The target was the MobA-like NTP transferase domain-containing protein from Brevibacterium.

Target sequence: MARFALIPASPVLLDGVDRLETPRLAGLRASIEDVLRTSPRWSLPVADLPPLAGLGGYGIDRGIDTRSGELLVGDDWIEAVGDLGDDERAAAESAHPGIGITLLHAHAAGVSVGALADSGDLIIPLDLSAAAGEDSPLAPVPGATAFDAAVIEALGAADVPALLDLIAGAADVHADLTLLHAALNHLGERPDRVFDLEKIVFDEDVHDVRSLCGTGRC

Starting minibinder: MDIRKIVYKINEIENIEEIEEIIKEIADFLDDDDDDDDDDEEEFAFLILLIFELQRLKARFAS

In silico complex, binder last:
Amino acid sequence: MARFALIPASPVLLDGVDRLETPRLAGLRASIEDVLRTSPRWSLPVADLPPLAGLGGYGIDRGIDTRSGELLVGDDWIEAVGDLGDDERAAAESAHPGIGITLLHAHAAGVSVGALADSGDLIIPLDLSAAAGEDSPLAPVPGATAFDAAVIEALGAADVPALLDLIAGAADVHADLTLLHAALNHLGERPDRVFDLEKIVFDEDVHDVRSLCGTGRC
Amino acid sequence: MDIRKIVYKINEIENIEEIEEIIKEIADFLDDDDDDDDDDEEEFAFLILLIFELQRLKARFAS
């Protein structure tokens, strides 16, 4: 029986990004790293990793060389980006933004992450609505709070049909369940695979986005 | 930079070029040392979150 982990893919939980990080928020990052340390190797539910993945899209010179697992910062990151060929740049630009966030957490935890075929253990970045409250990053959308609650309820019930229905509506409330969708599709290819969330490690507001970390069996 | 105006502009975005223009505006603001004040640290995390959401919205339009 393999395991899975759910983590938020918000960049503000990474070390050094939130300049006013409280001890509570630092504790959430530590919990993500502790979850990652329960396996030496994880797969993201993606067919391939881009050659570089990181925070370049945010103007932060930090990321991972995905072939070596090496952290690149500052001028080393800038040089690596500049050395990309056209195909490599297209792959990095089209990659899901949660890939780089996950790889940075995994590097801090001292574990490795690969594409879908690399491990039976799945790491699934999952972002609930950015539009659920008055102070959320995006303007509030009616129903976003209820959407987040329904996702968590369906996760706890292992209700895959309900999750698939919710995934179809995620973009309308500015949630990102695309990697959860990919993970569920992968697991559904084999009738002996399950999706059973066993523990919610945290369920906390992070800059007014409900942010979930959990572990389970798949 | 007026963050509230940017948030309301996001609701009316109709194409990828508008998204990229807003991301560039935010990135240029984050790179400017002369705009530091008492609220700069709170704004930094919020602006990073805005870029994160804009990148996800851009992927929605591209698909």

All structures and effects were computed rather than measured, by comparing the predicted interfaces of the designs.

The first mutant carried A45K, at a binder helix 3 position that only grazed target V12, D18 and H207. The mutation was predicted to be neutral, leaving the starting design as the current lead. The lysine hydrogen-bonded to H207, but neighbouring binder residues lost packing on target V17 and P137, which may have offset the gain.

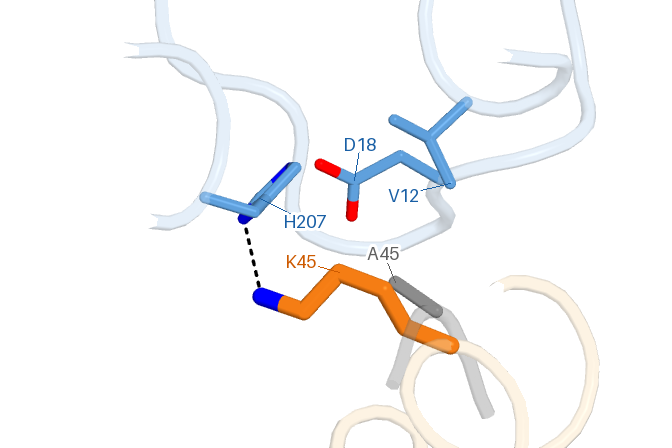
A45K near target V12, D18 and H207, with the old side chain in gray, the new one in orange and target residues in blue. Dashes in these pictures mark polar contacts in a single prediction; a bond that most other predictions lack is treated as absent in the text.

E42K reversed the charge of a helix 3 residue resting on target L20. Predicted affinity was essentially unchanged. The lysine kept that contact, suggesting that charge mattered little here.

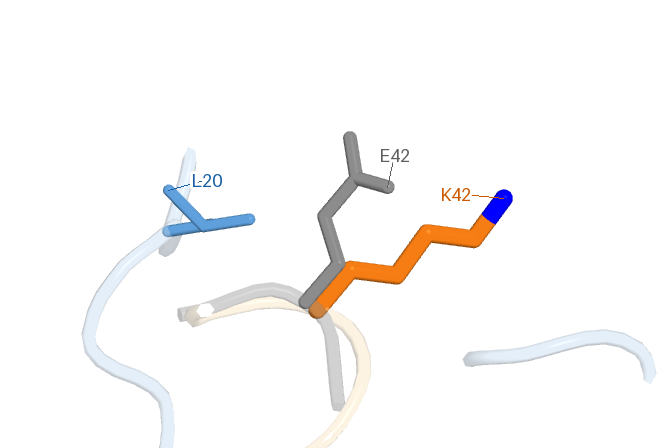
E42K beside target L20.

L49A shortened a helix 3 leucine that lay against target V12, P137 and H207. Predicted binding was far weaker. The binder could not be placed reliably, but alanine was probably too small to fill this largely nonpolar patch.

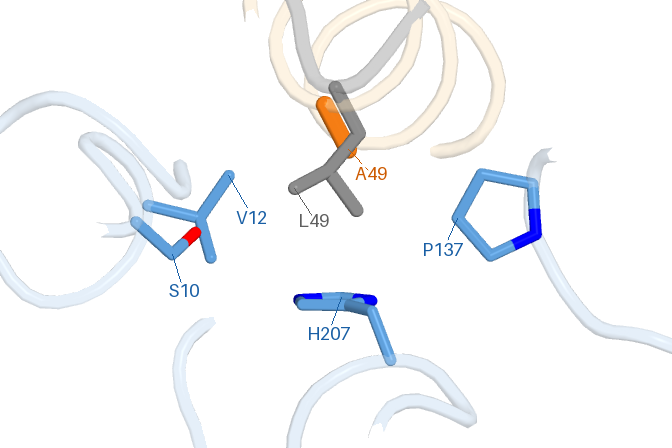
L49A with target V12, P137 and H207.

F44H/L49Y altered the same leucine along with a helix 3 phenylalanine that leaned on target R19. The pair was predicted to be deleterious. No dependable binding geometry emerged, and neither mutation could be singled out.

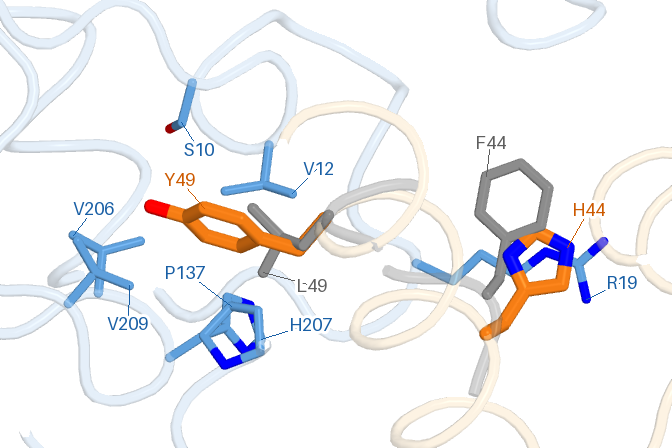
F44H/L49Y with target V12, R19, P137 and H207.

I48L/I51E replaced two helix 3 isoleucines that touched target Y58, with I48 also reaching target P11 and V17. Predicted affinity decreased. The new contacts were uncertain; a charge beside Y58, altered branching at position 48, or both may have been responsible.

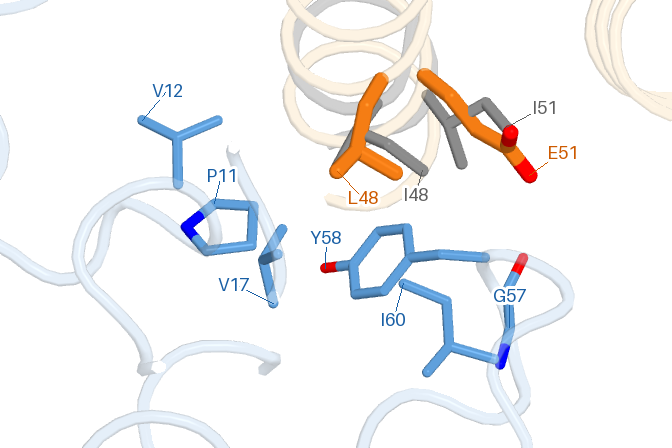
I48L/I51E near target P11, V17 and Y58.

E42D/F52P changed the glutamate on target L20 and a helix 3 phenylalanine nestled among target A9, S10, P11, Y58, P97 and D127. The modelled interface deteriorated sharply, and no reliable complex was obtained. Proline lacks an aromatic ring and tends to break helices, making it the likelier cause, although it was not tested alone.

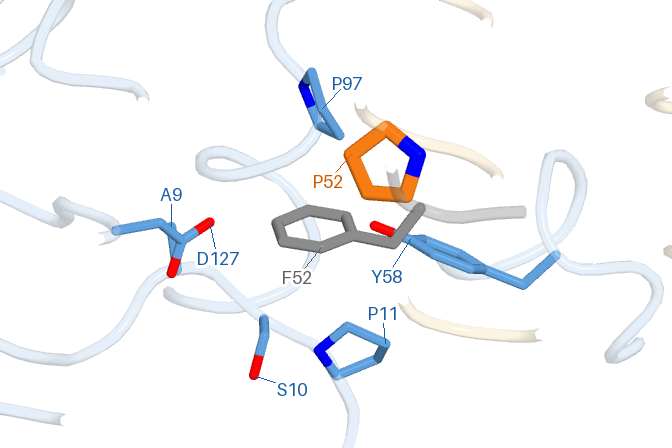
F52P among target A9, P11, Y58, P97 and D127.

F52V put a small branched side chain into the same pocket. This was predicted to be harmful. Valine reached only target P11 and Y58, and binder I48 lost contact with target V17 and Y58, suggesting that the pocket needed a larger occupant.

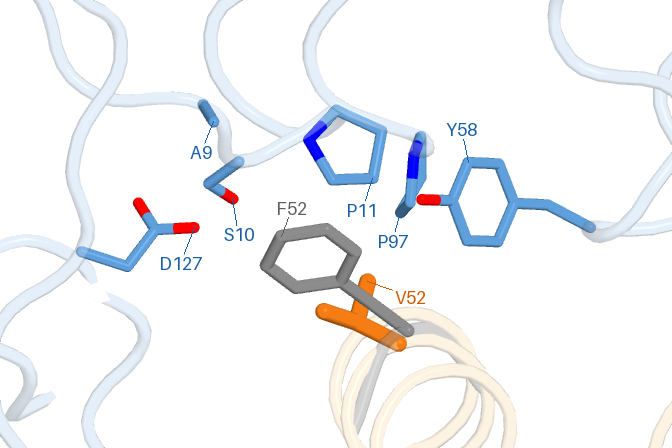
F52V among target A9, P11, Y58, P97 and D127.

I51W/R56Y replaced the isoleucine on target Y58 and a helix 3 arginine that formed salt bridges with target D127 and D176. Predicted affinity decreased greatly. With no trustworthy placement of the binder, crowding by one or both large rings remained only a possible explanation.

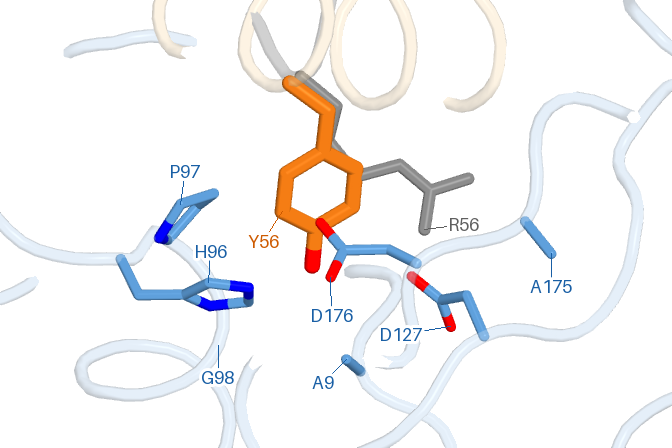
R56Y near target P97, D127 and D176.

E41R/F44L altered two helix 3 residues lying against target R19; E41 also formed a salt bridge with it and touched target L20. Predicted binding was weaker. The contacts could not be resolved, but repulsion between the arginines or loss of the aromatic ring may have contributed.

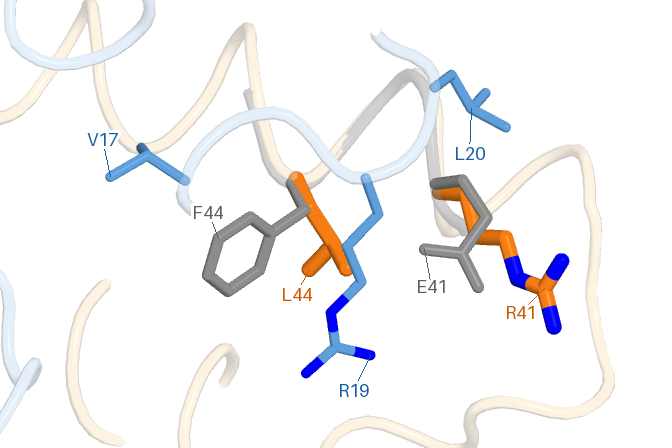
E41R/F44L beside target V17, R19 and L20.

E41D/F44Y shortened the acid and added a hydroxyl to the ring at the same two positions on target R19. The modelled interface improved, and this mutant became the current lead. D41 touched target R19 and L20, without a salt bridge in this model, and Y44 stayed on R19. Elsewhere, binder Y8 gained contact with target A139, while binder I48 lost target V17. These shifts did not clearly explain the gain or assign it to either mutation.

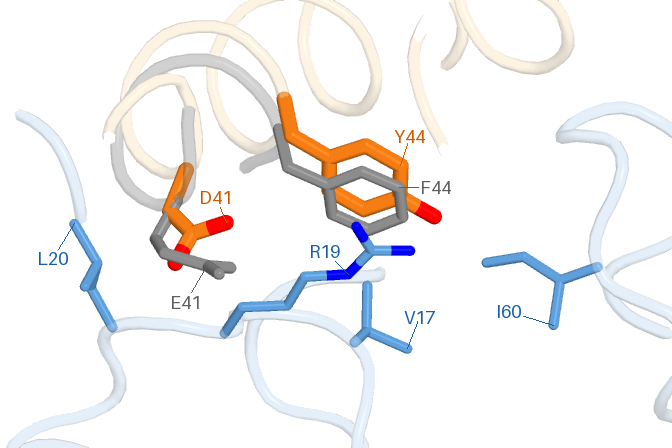
E41D/F44Y beside target V17, R19, L20 and I60.

Y44E exchanged the new tyrosine on target R19 for an acid. The mutation was predicted to be strongly deleterious. Glutamate did form a salt bridge with R19, while binder Y8 lost target A139. A broad ring lying against the arginine was apparently worth more than an added charge pair.

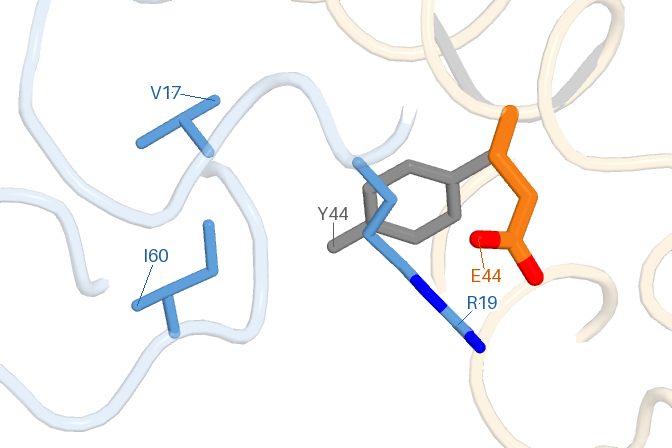
Y44E with target V17, R19 and I60.

F46W/I51A enlarged a helix 3 ring on target P137 and trimmed the isoleucine on target Y58. Together they were predicted to be harmless, but they were not carried forward. W46 hydrogen-bonded to the P137 backbone and A51 still touched Y58, whereas binder Q55 lost its hydrogen bond to target G57. Gains and losses may have cancelled.

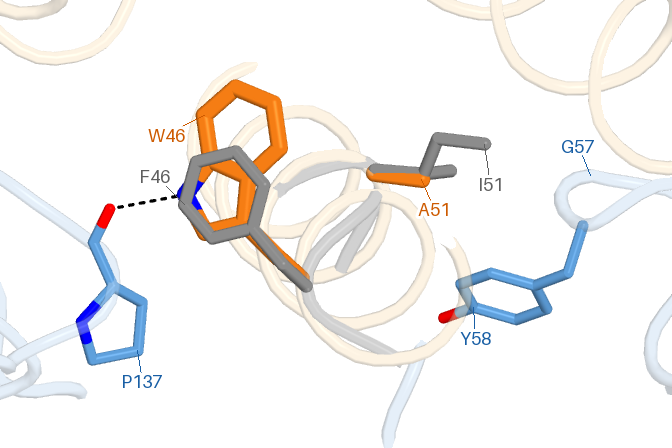
F46W/I51A near target G57, Y58 and P137.

I48E introduced a charge where the current lead's isoleucine met target P11 and Y58. Predicted binding was much weaker. The binder's position became uncertain, plausibly because a carboxylate is costly to bury against these rings.

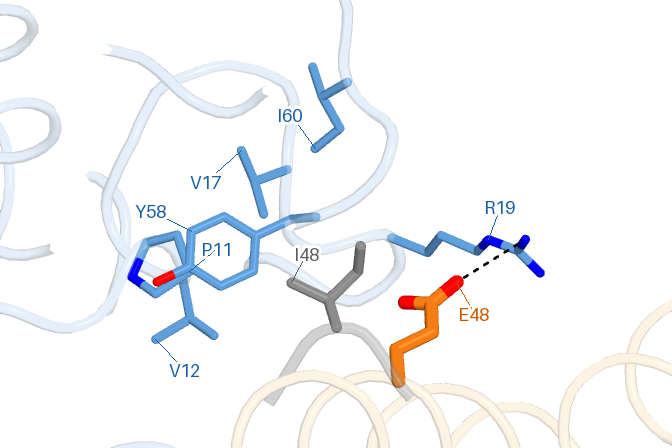
I48E near target P11, V12, V17 and Y58.

D41S/I51F removed the acid beside target R19 and L20 and replaced the isoleucine on target Y58 with a ring. The modelled interface deteriorated. Both new residues kept the same partners, so the contacts offered no clear explanation, although lost charge attraction or added bulk could have played a part.

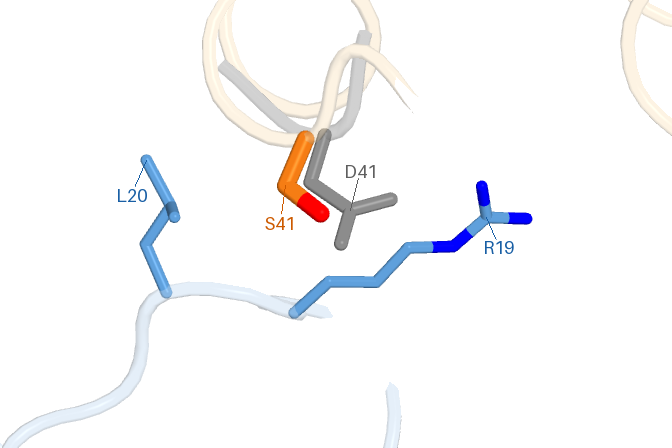
D41S beside target R19 and L20.

F52H substituted a polar ring for the phenylalanine enclosed by target A9, S10, P11, Y58, P97 and D127. Predicted affinity increased, and the mutation joined D41 and Y44 in the current lead. Histidine retained packing on P11, Y58 and P97 and added hydrogen bonds to Y58, D127 and the A9 backbone. It probably suited the pocket by filling it while also satisfying its polar groups.

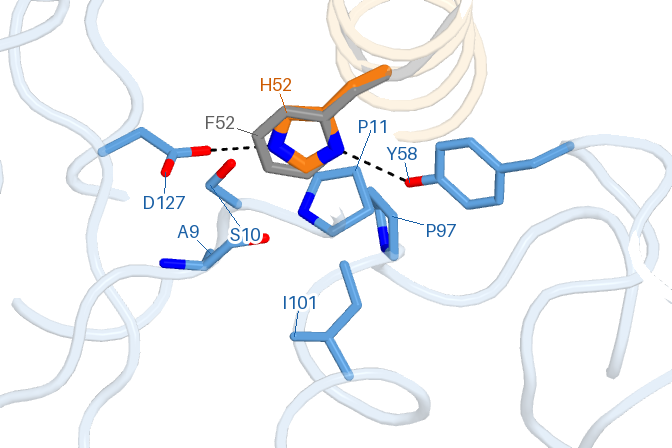
F52H among target A9, P11, Y58, P97 and D127.

L50Q/A59K changed two peripheral helix 3 residues, the leucine brushing target L138 and the alanine skimming target S94 to P97. The combination was predicted to be harmful. Q50 hydrogen-bonded to the target P137 backbone and K59 touched target A95, but binder Y8 and Q55 lost target A139 and P97, respectively. The new contacts may not have repaid that lost packing.

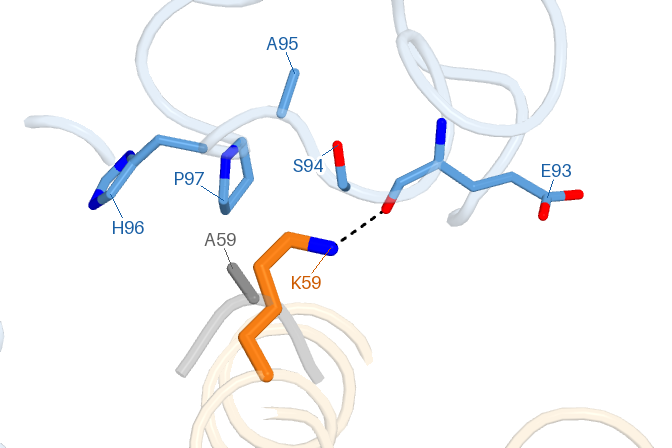
A59K beside target E93, S94, A95, H96 and P97.

I51L/R56I altered the isoleucine on target Y58 and the arginine that paired with target D127 and D176 and hydrogen-bonded to the backbone of target H174 and A175. Predicted binding was stronger, and both mutations entered the current lead. L51 stayed on Y58, I56 lay against target P97, D127 and D176, and binder H52 gained packing on target A9 and D127. Closer packing may have outweighed the lost polar bonds, although neither mutation was tested alone.

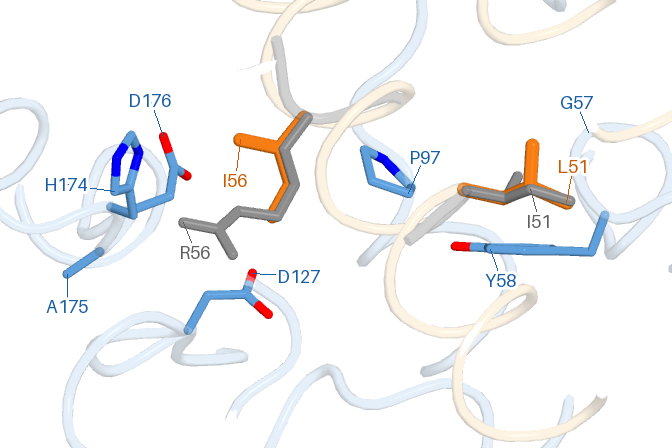
I51L/R56I with target Y58, P97, D127 and D176.

N11A/D33M replaced a helix 1 asparagine hydrogen-bonded to target H174 and a loop aspartate with no persistent target contact. The pair was predicted to be neutral and was not retained. Neither new residue engaged the target consistently, suggesting that the hydrogen bond was dispensable.

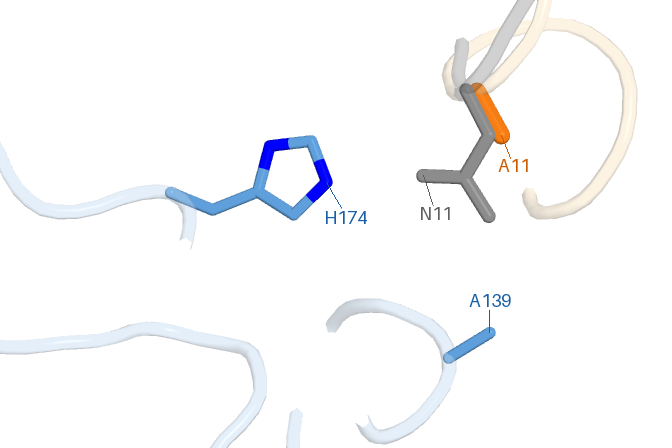
N11A near target A139 and H174.

The best design overall carried E41D/F44Y/I51L/F52H/R56I. Its predicted binding was far stronger than that of the starting design, and its confidently modelled interface included a salt bridge from binder D41 to target R19.

Final sequence: MDIRKIVYKINEIENIEEIEEIIKEIADFLDDDDDDDDDDDEEYAFLILLLHELQILKARFAS

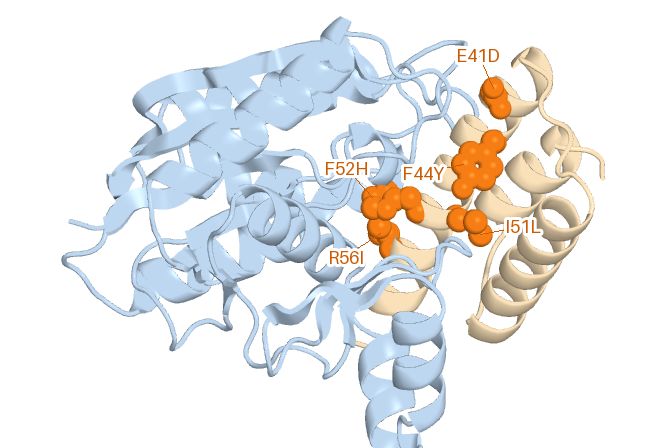
The final complex, with the target in pale blue, the binder in pale orange and side chains that differ from the start as orange spheres.

Overall, the predictions favored an interface carried by binder helix 3, with nonpolar I48 on target P11 and Y58, and L49 on target V12, P137 and H207. Position 52 did best with histidine, a ring able to hydrogen-bond to target A9, Y58 and D127. Beside target R19, the preferred pair was acidic D41 with aromatic Y44. Aliphatic L51 and I56 were favored together, even though position 56 faced two target aspartates. The predictions argued against shrinking positions 49 or 52 and against glutamate at 44 or 48. Less certainly, because the evidence came from double mutants, they also disfavored proline at 52, large rings at 51 or 56, and loss of the acid at 41.